# Designing a minibinder for a GrlR family protein

The target is a GrlR family regulatory protein from Pseudomonas.

Target sequence: MSNGIFEVRFKSNRPDSGGGLVVIKDGSVNGGDANYLYQGNVPTESGKFSGQFKVSMWKPGNTNVTGHDNYTLDATGEINYESGTISLTGTVVGDSRMRVELAGNRIISAV

Starting binder: MKDKKEQFKFKDENGNIVSPGMTLEEFEEFLEILKKNGFEEEAEMLYRLYKEYAKELEEEEKQ

Backbone model:
């Protein structure tokens, strides 16, 4: 089991595309940024994964990667607890033209 | 940090600078939202990170 706090960032055309913090706890992913909550699951061991992540607006703002206030991503990615890295790519459920890419690094291990 | 509108930064366990893209005010609101959604333990973990960072800055300013 690997718990930690990860900093995550969306990769986009814009240099200031934003970022956030998530807590990964027993495979559960919960966190967000100044405008959105992120919720989902990852494996508890290093490896590739697929799954859905829910993104919900909690505070209106100008940052809008997808044009949606609330959405679900169909994502595939990889988490490596030895190096403290996570990456994924996903598409918005119901709008497959919208692709996002996210990368993250562990900033604090264990709780 | 006295200005709640300023973005804050801290060093991670490897010495890299981390900027979560939030002001302190936004971070406090974010923690309350996590608690309301049933993620109180997650909010407490993130709050400890903030307290350690703020304490380090206050000690540097007193030097």
């Amino acid at each position: 089991m690997s718990n930690g706090i990860f900093e995550v960032r969306f990769k986009s055309n814009r240099p200031d595309s934003g970022g956030g913090l998530v807590v990964i706890k027993d495979g559960s992913v919960n966190g967000g940024d100044a405008n959105y909550l992120y919720q989902g699951n990852v494996p508890t061991e290093s490896g590739k994964f697929s799954g859905q992540f829910k993104v919900s607006m909690w505070k209106p703002g100008n940052t809008n990667v997808t044009g949606h206030d609330n959405y679900t991503l169909d994502a595939t990615g990889e988490i490596n607890y030895e190096s403290g890295t996570i990456s994924l790519t996903g598409t918005v459920v119901g709008d497959s033209r919208m692709r996002v890419e996210l990368a993250g690094n562990r900033i604090i291990s264990a709780v | 940090m006295k200005d709640k509108k300023e973005q804050f930064k801290f060093k991670d366990e490897n010495g890299n600078i981390v900027s979560p893209g939030m002001t302190l005010e936004e971070f406090e609101e974010f923690l309350e939202i996590l608690k309301k959604n049933g993620f109180e333990e997650e909010a407490e973990m993130l709050y400890r990170l903030y307290k350690e960072y703020a304490k380090e800055l206050e000690e540097e300013e007193k030097q």

Every structure and binding outcome here is computed, not measured.

## Trial 1

If only variants that improve binding are worth making, does K2F with M45A qualify?

Prediction: It qualifies; binding goes up, and this variant becomes the parent. In helix 2, M45 rests against target I5 and V23, whereas A45 only grazes I108 and V111. Binder F27 gains contact with target L21, so the smaller side chain may let the binder settle differently. Position 2 makes no steady contact either way.

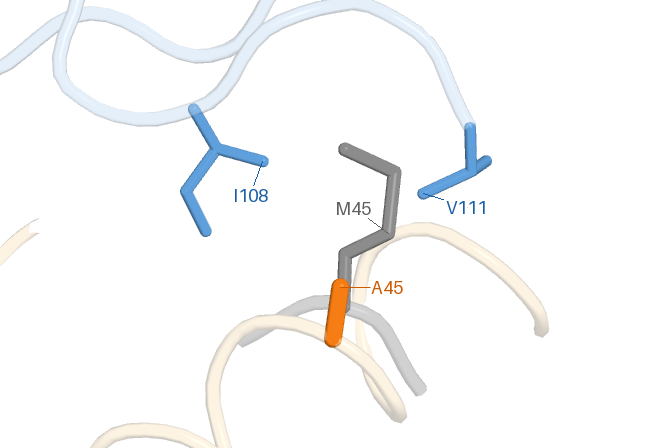
M45A near target I108 and V111, with the old binder laid onto the new pose (old side chain gray, new orange, target residues blue). Here and below, any dashes link polar atoms that lie close in one sampled model; some don't hold up in repeat predictions, and the text doesn't count them.

## Trial 2

What do E13D, E41F and E42Y do to affinity?

Prediction: They lower it sharply, leaving no reliable pose. The parent's loop residue E13 hydrogen-bonds to target I107 and S109. In helix 2, E41 brushes target V111 and E42 forms a salt bridge with target K25. Aspartate shortens the reach and tyrosine cannot form that bridge; either may matter.

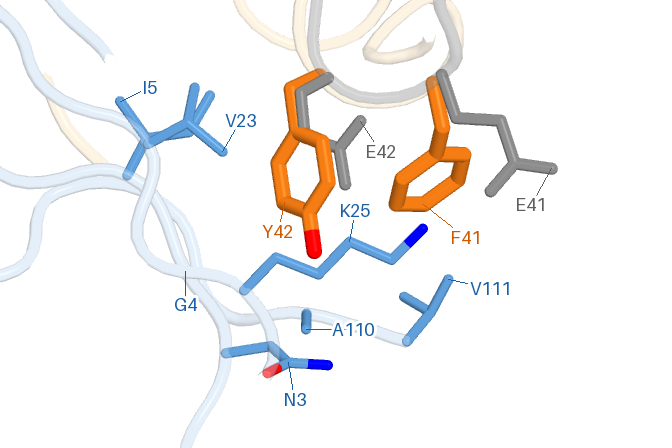
E42Y and E41F near target I5, V23, K25 and V111.

## Trial 3

Do K9F, V18T and S19A improve complementarity at the interface?

Prediction: No, binding worsens greatly, and the pose becomes uncertain. Loop residues K9 and S19 have little or no target contact, but V18, in strand 2, lies against target E7 and I107. Threonine's hydroxyl may suit the greasy I107 poorly.

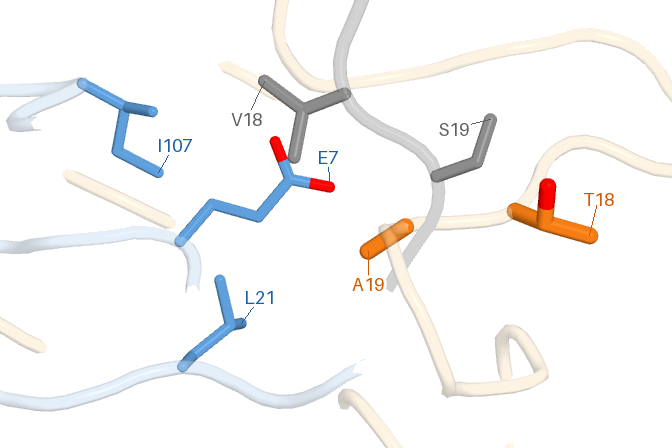
V18T and S19A near target E7, L21 and I107, with the variant laid onto the parent's pose.

## Trial 4

On a budget reserved for better binders, do M1L, F10L and L49H make the cut?

Prediction: They don't; binding falls steeply. Position 1 makes no steady contact, and H49 in helix 2 still meets target I108. In strand 1, L10 only skims target I107, which F10 presses against. Binder E13 also loses its backbone hydrogen bond to I107, a loss that may outweigh its new salt bridge with target R106.

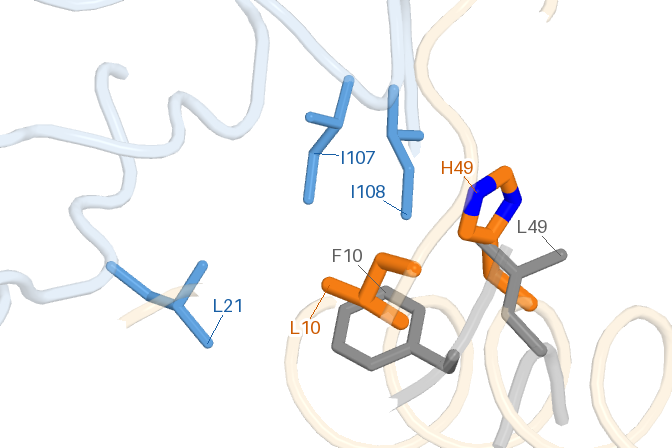
L49H and F10L near target L21, I107 and I108.

## Trial 5

How does affinity respond to D12A and L46I?

Prediction: It holds about steady, so the parent stays. A12 in strand 1 preserves the contact with target I107, suggesting that the charge is dispensable. In helix 2, I46 keeps target I5 but loses L21 and I108, with no evident net cost.

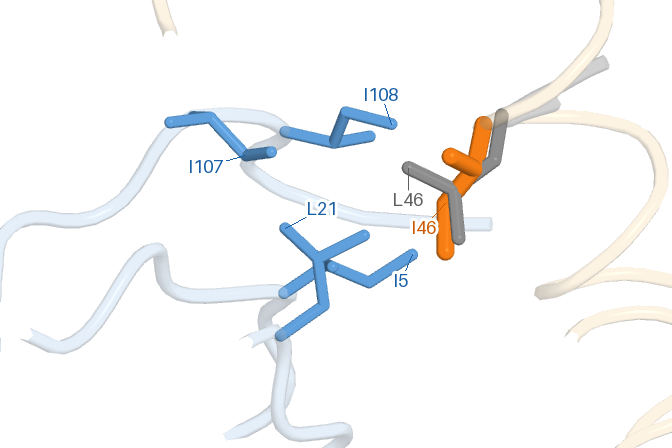
L46I near target I5, L21, I107 and I108.

## Trial 6

Do F10L, D12A and L49R give a better fit to the target?

Prediction: Yes, binding improves, and all three carry forward. A12 and R49 retain their contacts with target I107 and I108 respectively, while L10 loosens against I107. The contacts do not explain the gain, but F10L, also present in trial 4, is evidently tolerable in this combination.

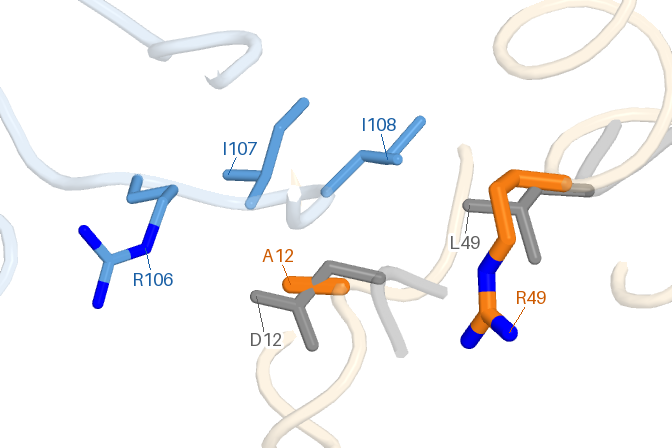
D12A and L49R near target R106, I107 and I108.

## Trial 7

If only stronger binders go forward, do E29V, F30L and L46F qualify?

Prediction: They don't; binding drops a long way. In helix 1, V29 still meets target W58 but forfeits the salt bridge with K59. F30 covers target L21, G31, G32, L37 and W58, while L30 merely brushes the first four. F46 keeps leucine's partners, making the helix 1 losses the likelier cause.

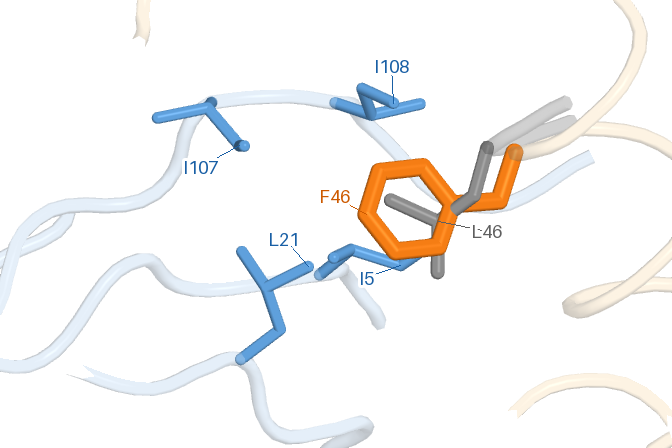
L46F near target I5, L21, I107 and I108.

## Trial 8

What do G21D and L46I do to affinity?

Prediction: They lower it. The binder's loop glycine only grazes target A34, whereas D21 forms a salt bridge with target R9 and a hydrogen bond to the G19 backbone. I46, however, loses target I108. That may offset the new bonds, although L46I shows no net cost in trial 5.

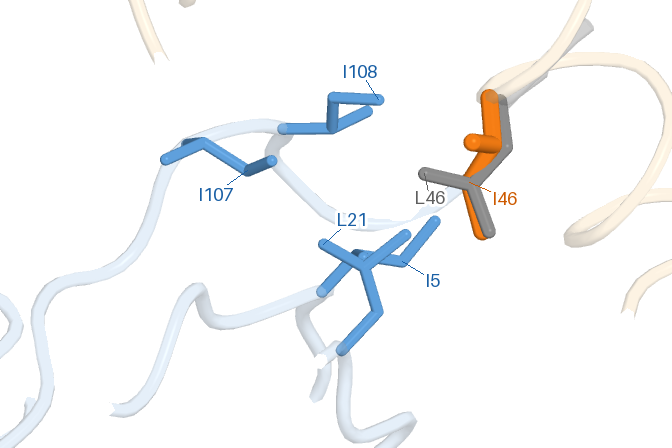
L46I beside target I5, L21, I107 and I108.

## Trial 9

Do V18Q and E42R improve complementarity?

Prediction: No, binding is far weaker, with no dependable pose. Glutamine replaces a compact, strand-favoring valine beside target E7. Arginine puts a positive charge where binder E42 pairs with target K25, so repulsion is a plausible contributor.

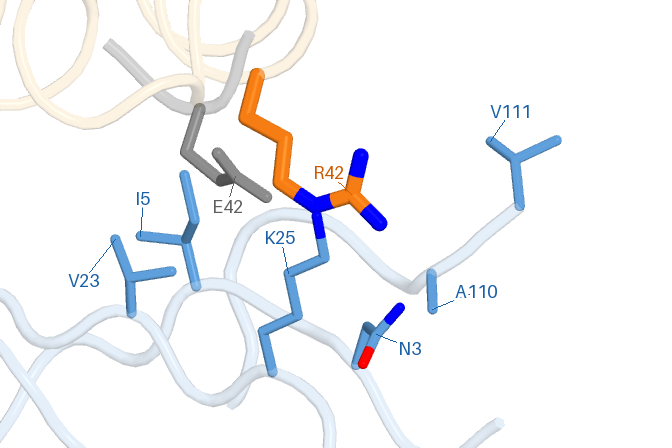
E42R near target I5, V23, K25 and V111.

## Trial 10

With funds only for gains in binding, do F8V, G21D and K51E earn a place?

Prediction: They do; binding rises, and this becomes the parent. Binder D21 again bonds with target R9 and G19, now with L46 intact, and the binder's S19 backbone gains a hydrogen bond to R9. These bonds probably help, though loop position 8 and helix 2 position 51, both without steady target contact, could contribute indirectly.

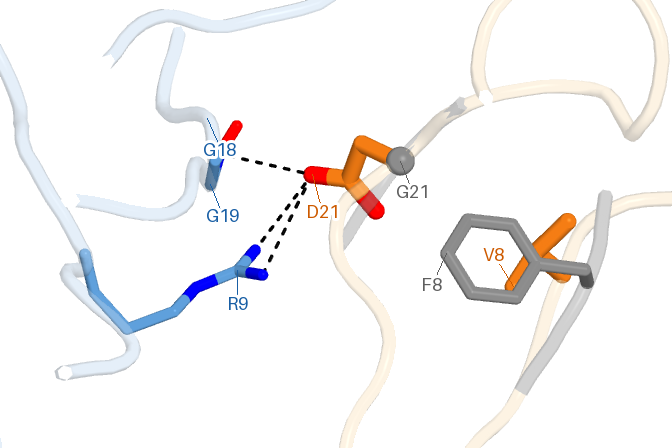
G21D and F8V, with target R9, G18 and G19.

## Trial 11

What happens to affinity with D21E and E42D?

Prediction: It falls. Both acids keep their salt bridges, but the longer E21 loses the hydrogen bond to target G19, and the shorter D42 no longer reaches target V111. Length seems to matter as well as charge.

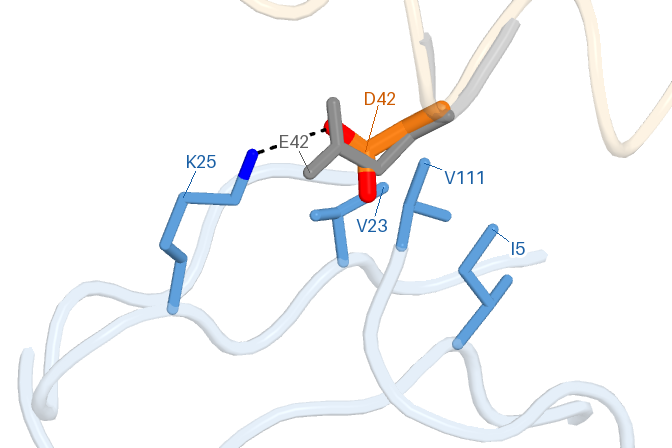
E42D near target I5, V23, K25 and V111.

## Trial 12

Do L34A and F39M make the surfaces match better?

Prediction: No, binding is much worse. In helix 1, A34 gives up most of leucine's contact with target V23. In the following loop, M39 keeps target V23 and K25 but trades N30 for N3, G4 and A110. Binder E29 also loses its salt bridge with target K59, suggesting that the binder shifts without these bulky supports.

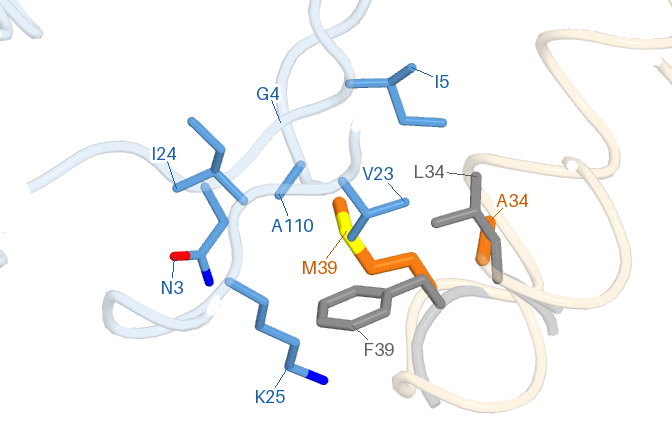
F39M and L34A near target N3, G4, V23 and K25, with the old binder laid onto the new pose.

## Trial 13

If improved binding is the requirement, do F30I, I33V and L34F meet it?

Prediction: They don't; binding goes down. Along helix 1, I30 retains only target G32 and W58, while V33 keeps L37 and W58. F34 picks up target L21 and G31, but moving the ring apparently does not compensate, and binder D21 loses both its bonds.

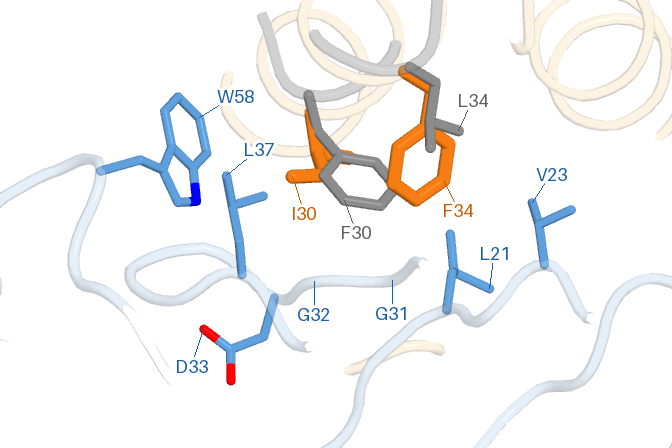
F30I and L34F near target L21, V23, G31, G32, L37 and W58.

## Trial 14

How do E13H, E26I and E42Y affect affinity?

Prediction: They reduce it. H13 keeps the backbone hydrogen bond to target I107 but loses those to S109. Y42 still touches target K25 without a salt bridge, and binder D21 loses its bonds too. I26 in helix 1 adds contact with target A34 and W58, which seems insufficient to replace these polar interactions.

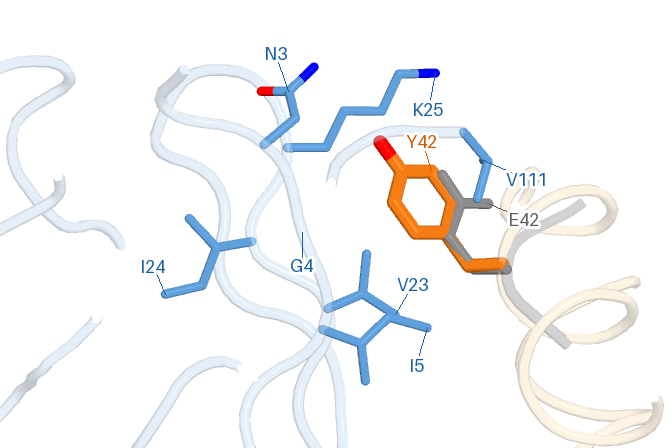
E42Y near target G4, I5, V23, K25 and V111.

## Trial 15

Do L10M and F30L improve the fit?

Prediction: No, binding worsens. M10 skims target I107 just as leucine does, while L30 retains only target G32. F30L is the likelier cause: target G31 and G32 have no side chains, leaving a surface that a broad ring can probably cover better.

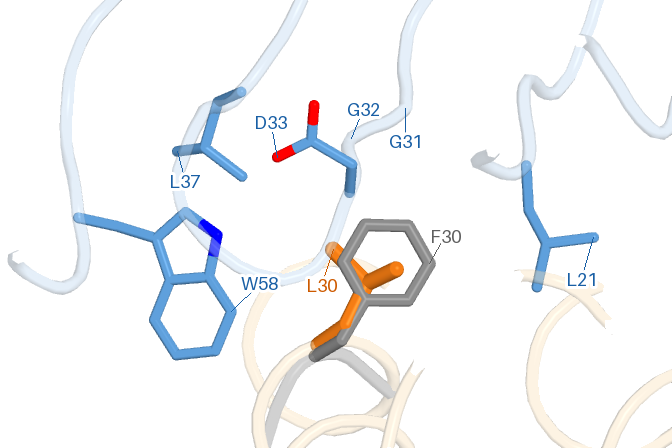
F30L near target L21, G31, G32, L37 and W58.

## Trial 16

If the budget covers only improvements, do S19P, E26K and E41Q qualify?

Prediction: They don't; binding declines sharply. P19, which has no backbone NH and stiffens the loop, loses the hydrogen bond to target R9. K26 loses contact with target K59, perhaps through repulsion, and Q41 only brushes target V111.

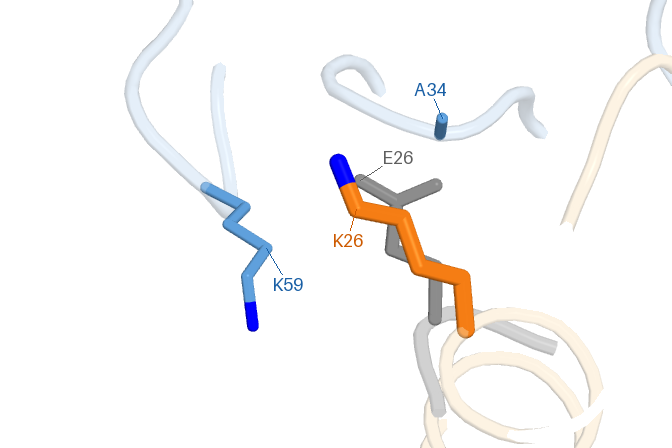
E26K near target A34 and K59.

## Trial 17

What do A12I, D21G and L46I do to affinity?

Prediction: They lower it. I12 meets target I107 as alanine does, but I46 loses target I108. Restoring the binder's glycine removes the bonds to target R9 and G19, consistent with a useful role for D21.

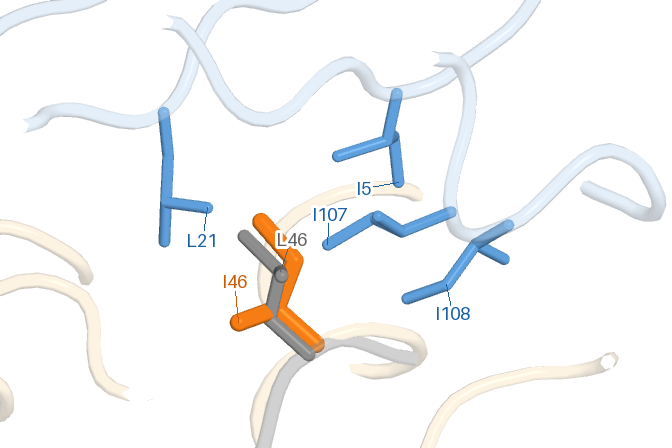
L46I among target I5, L21, I107 and I108.

## Trial 18

Do E26L, F39L and A45G improve complementarity?

Prediction: No, binding weakens. L26 adds target A34 and W58, but L39 loses V23. G45 loses target I108 and may destabilize helix 2. Binder D21 also loses its salt bridge with target R9, so several causes are possible.

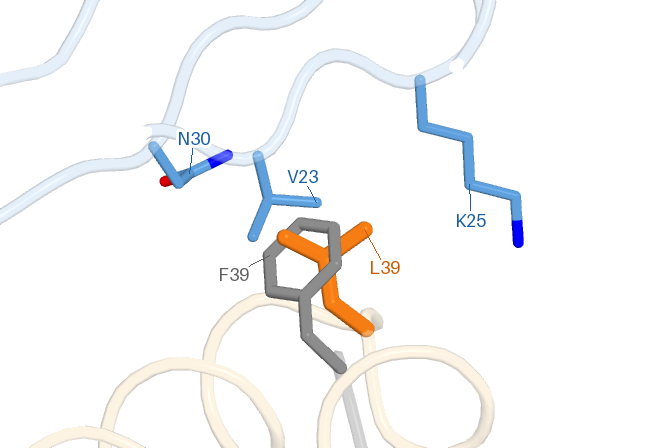
F39L near target V23, K25 and N30.

## What this target wants

The best design comes from trial 10 and is predicted to bind far better than the start. It carries K2F, F8V, F10L, D12A, G21D, M45A, L49R and K51E.

Final binder: MFDKKEQVKLKAENGNIVSPDMTLEEFEEFLEILKKNGFEEEAEALYRRYEEYAKELEEEEKQ

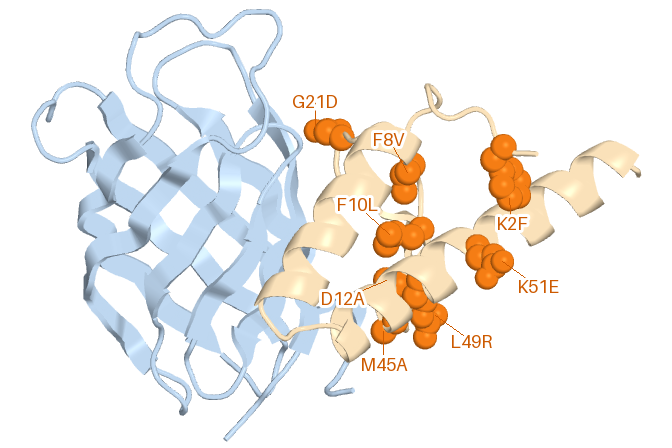
The final complex, with the target pale blue, the binder pale orange and side chains that differ from the start as orange spheres.

No substitution is tested alone, so preferences at individual positions are inferences.

The predictions favor a hydrophobic center. Binder F30 spreads its ring over target L21, G31, G32, L37 and W58, with I33 alongside. Binder L34 and F39 cover target V23, while L46 spans I5, L21 and I108. Alanine suffices at binder positions 12 and 45, and V18 supplies a compact contact with target E7 and I107.

Around that center, they favor acids of the right length: binder D21 for target R9 and G19, E29 for K59, and E42 for K25. Binder E13 holds the target's I107 to S109 segment through hydrogen bonds.

They disfavor combinations that shrink binder F30, replace F39 or V18, put proline at 19, or place a positive charge at 26 or 42, facing the target's lysines.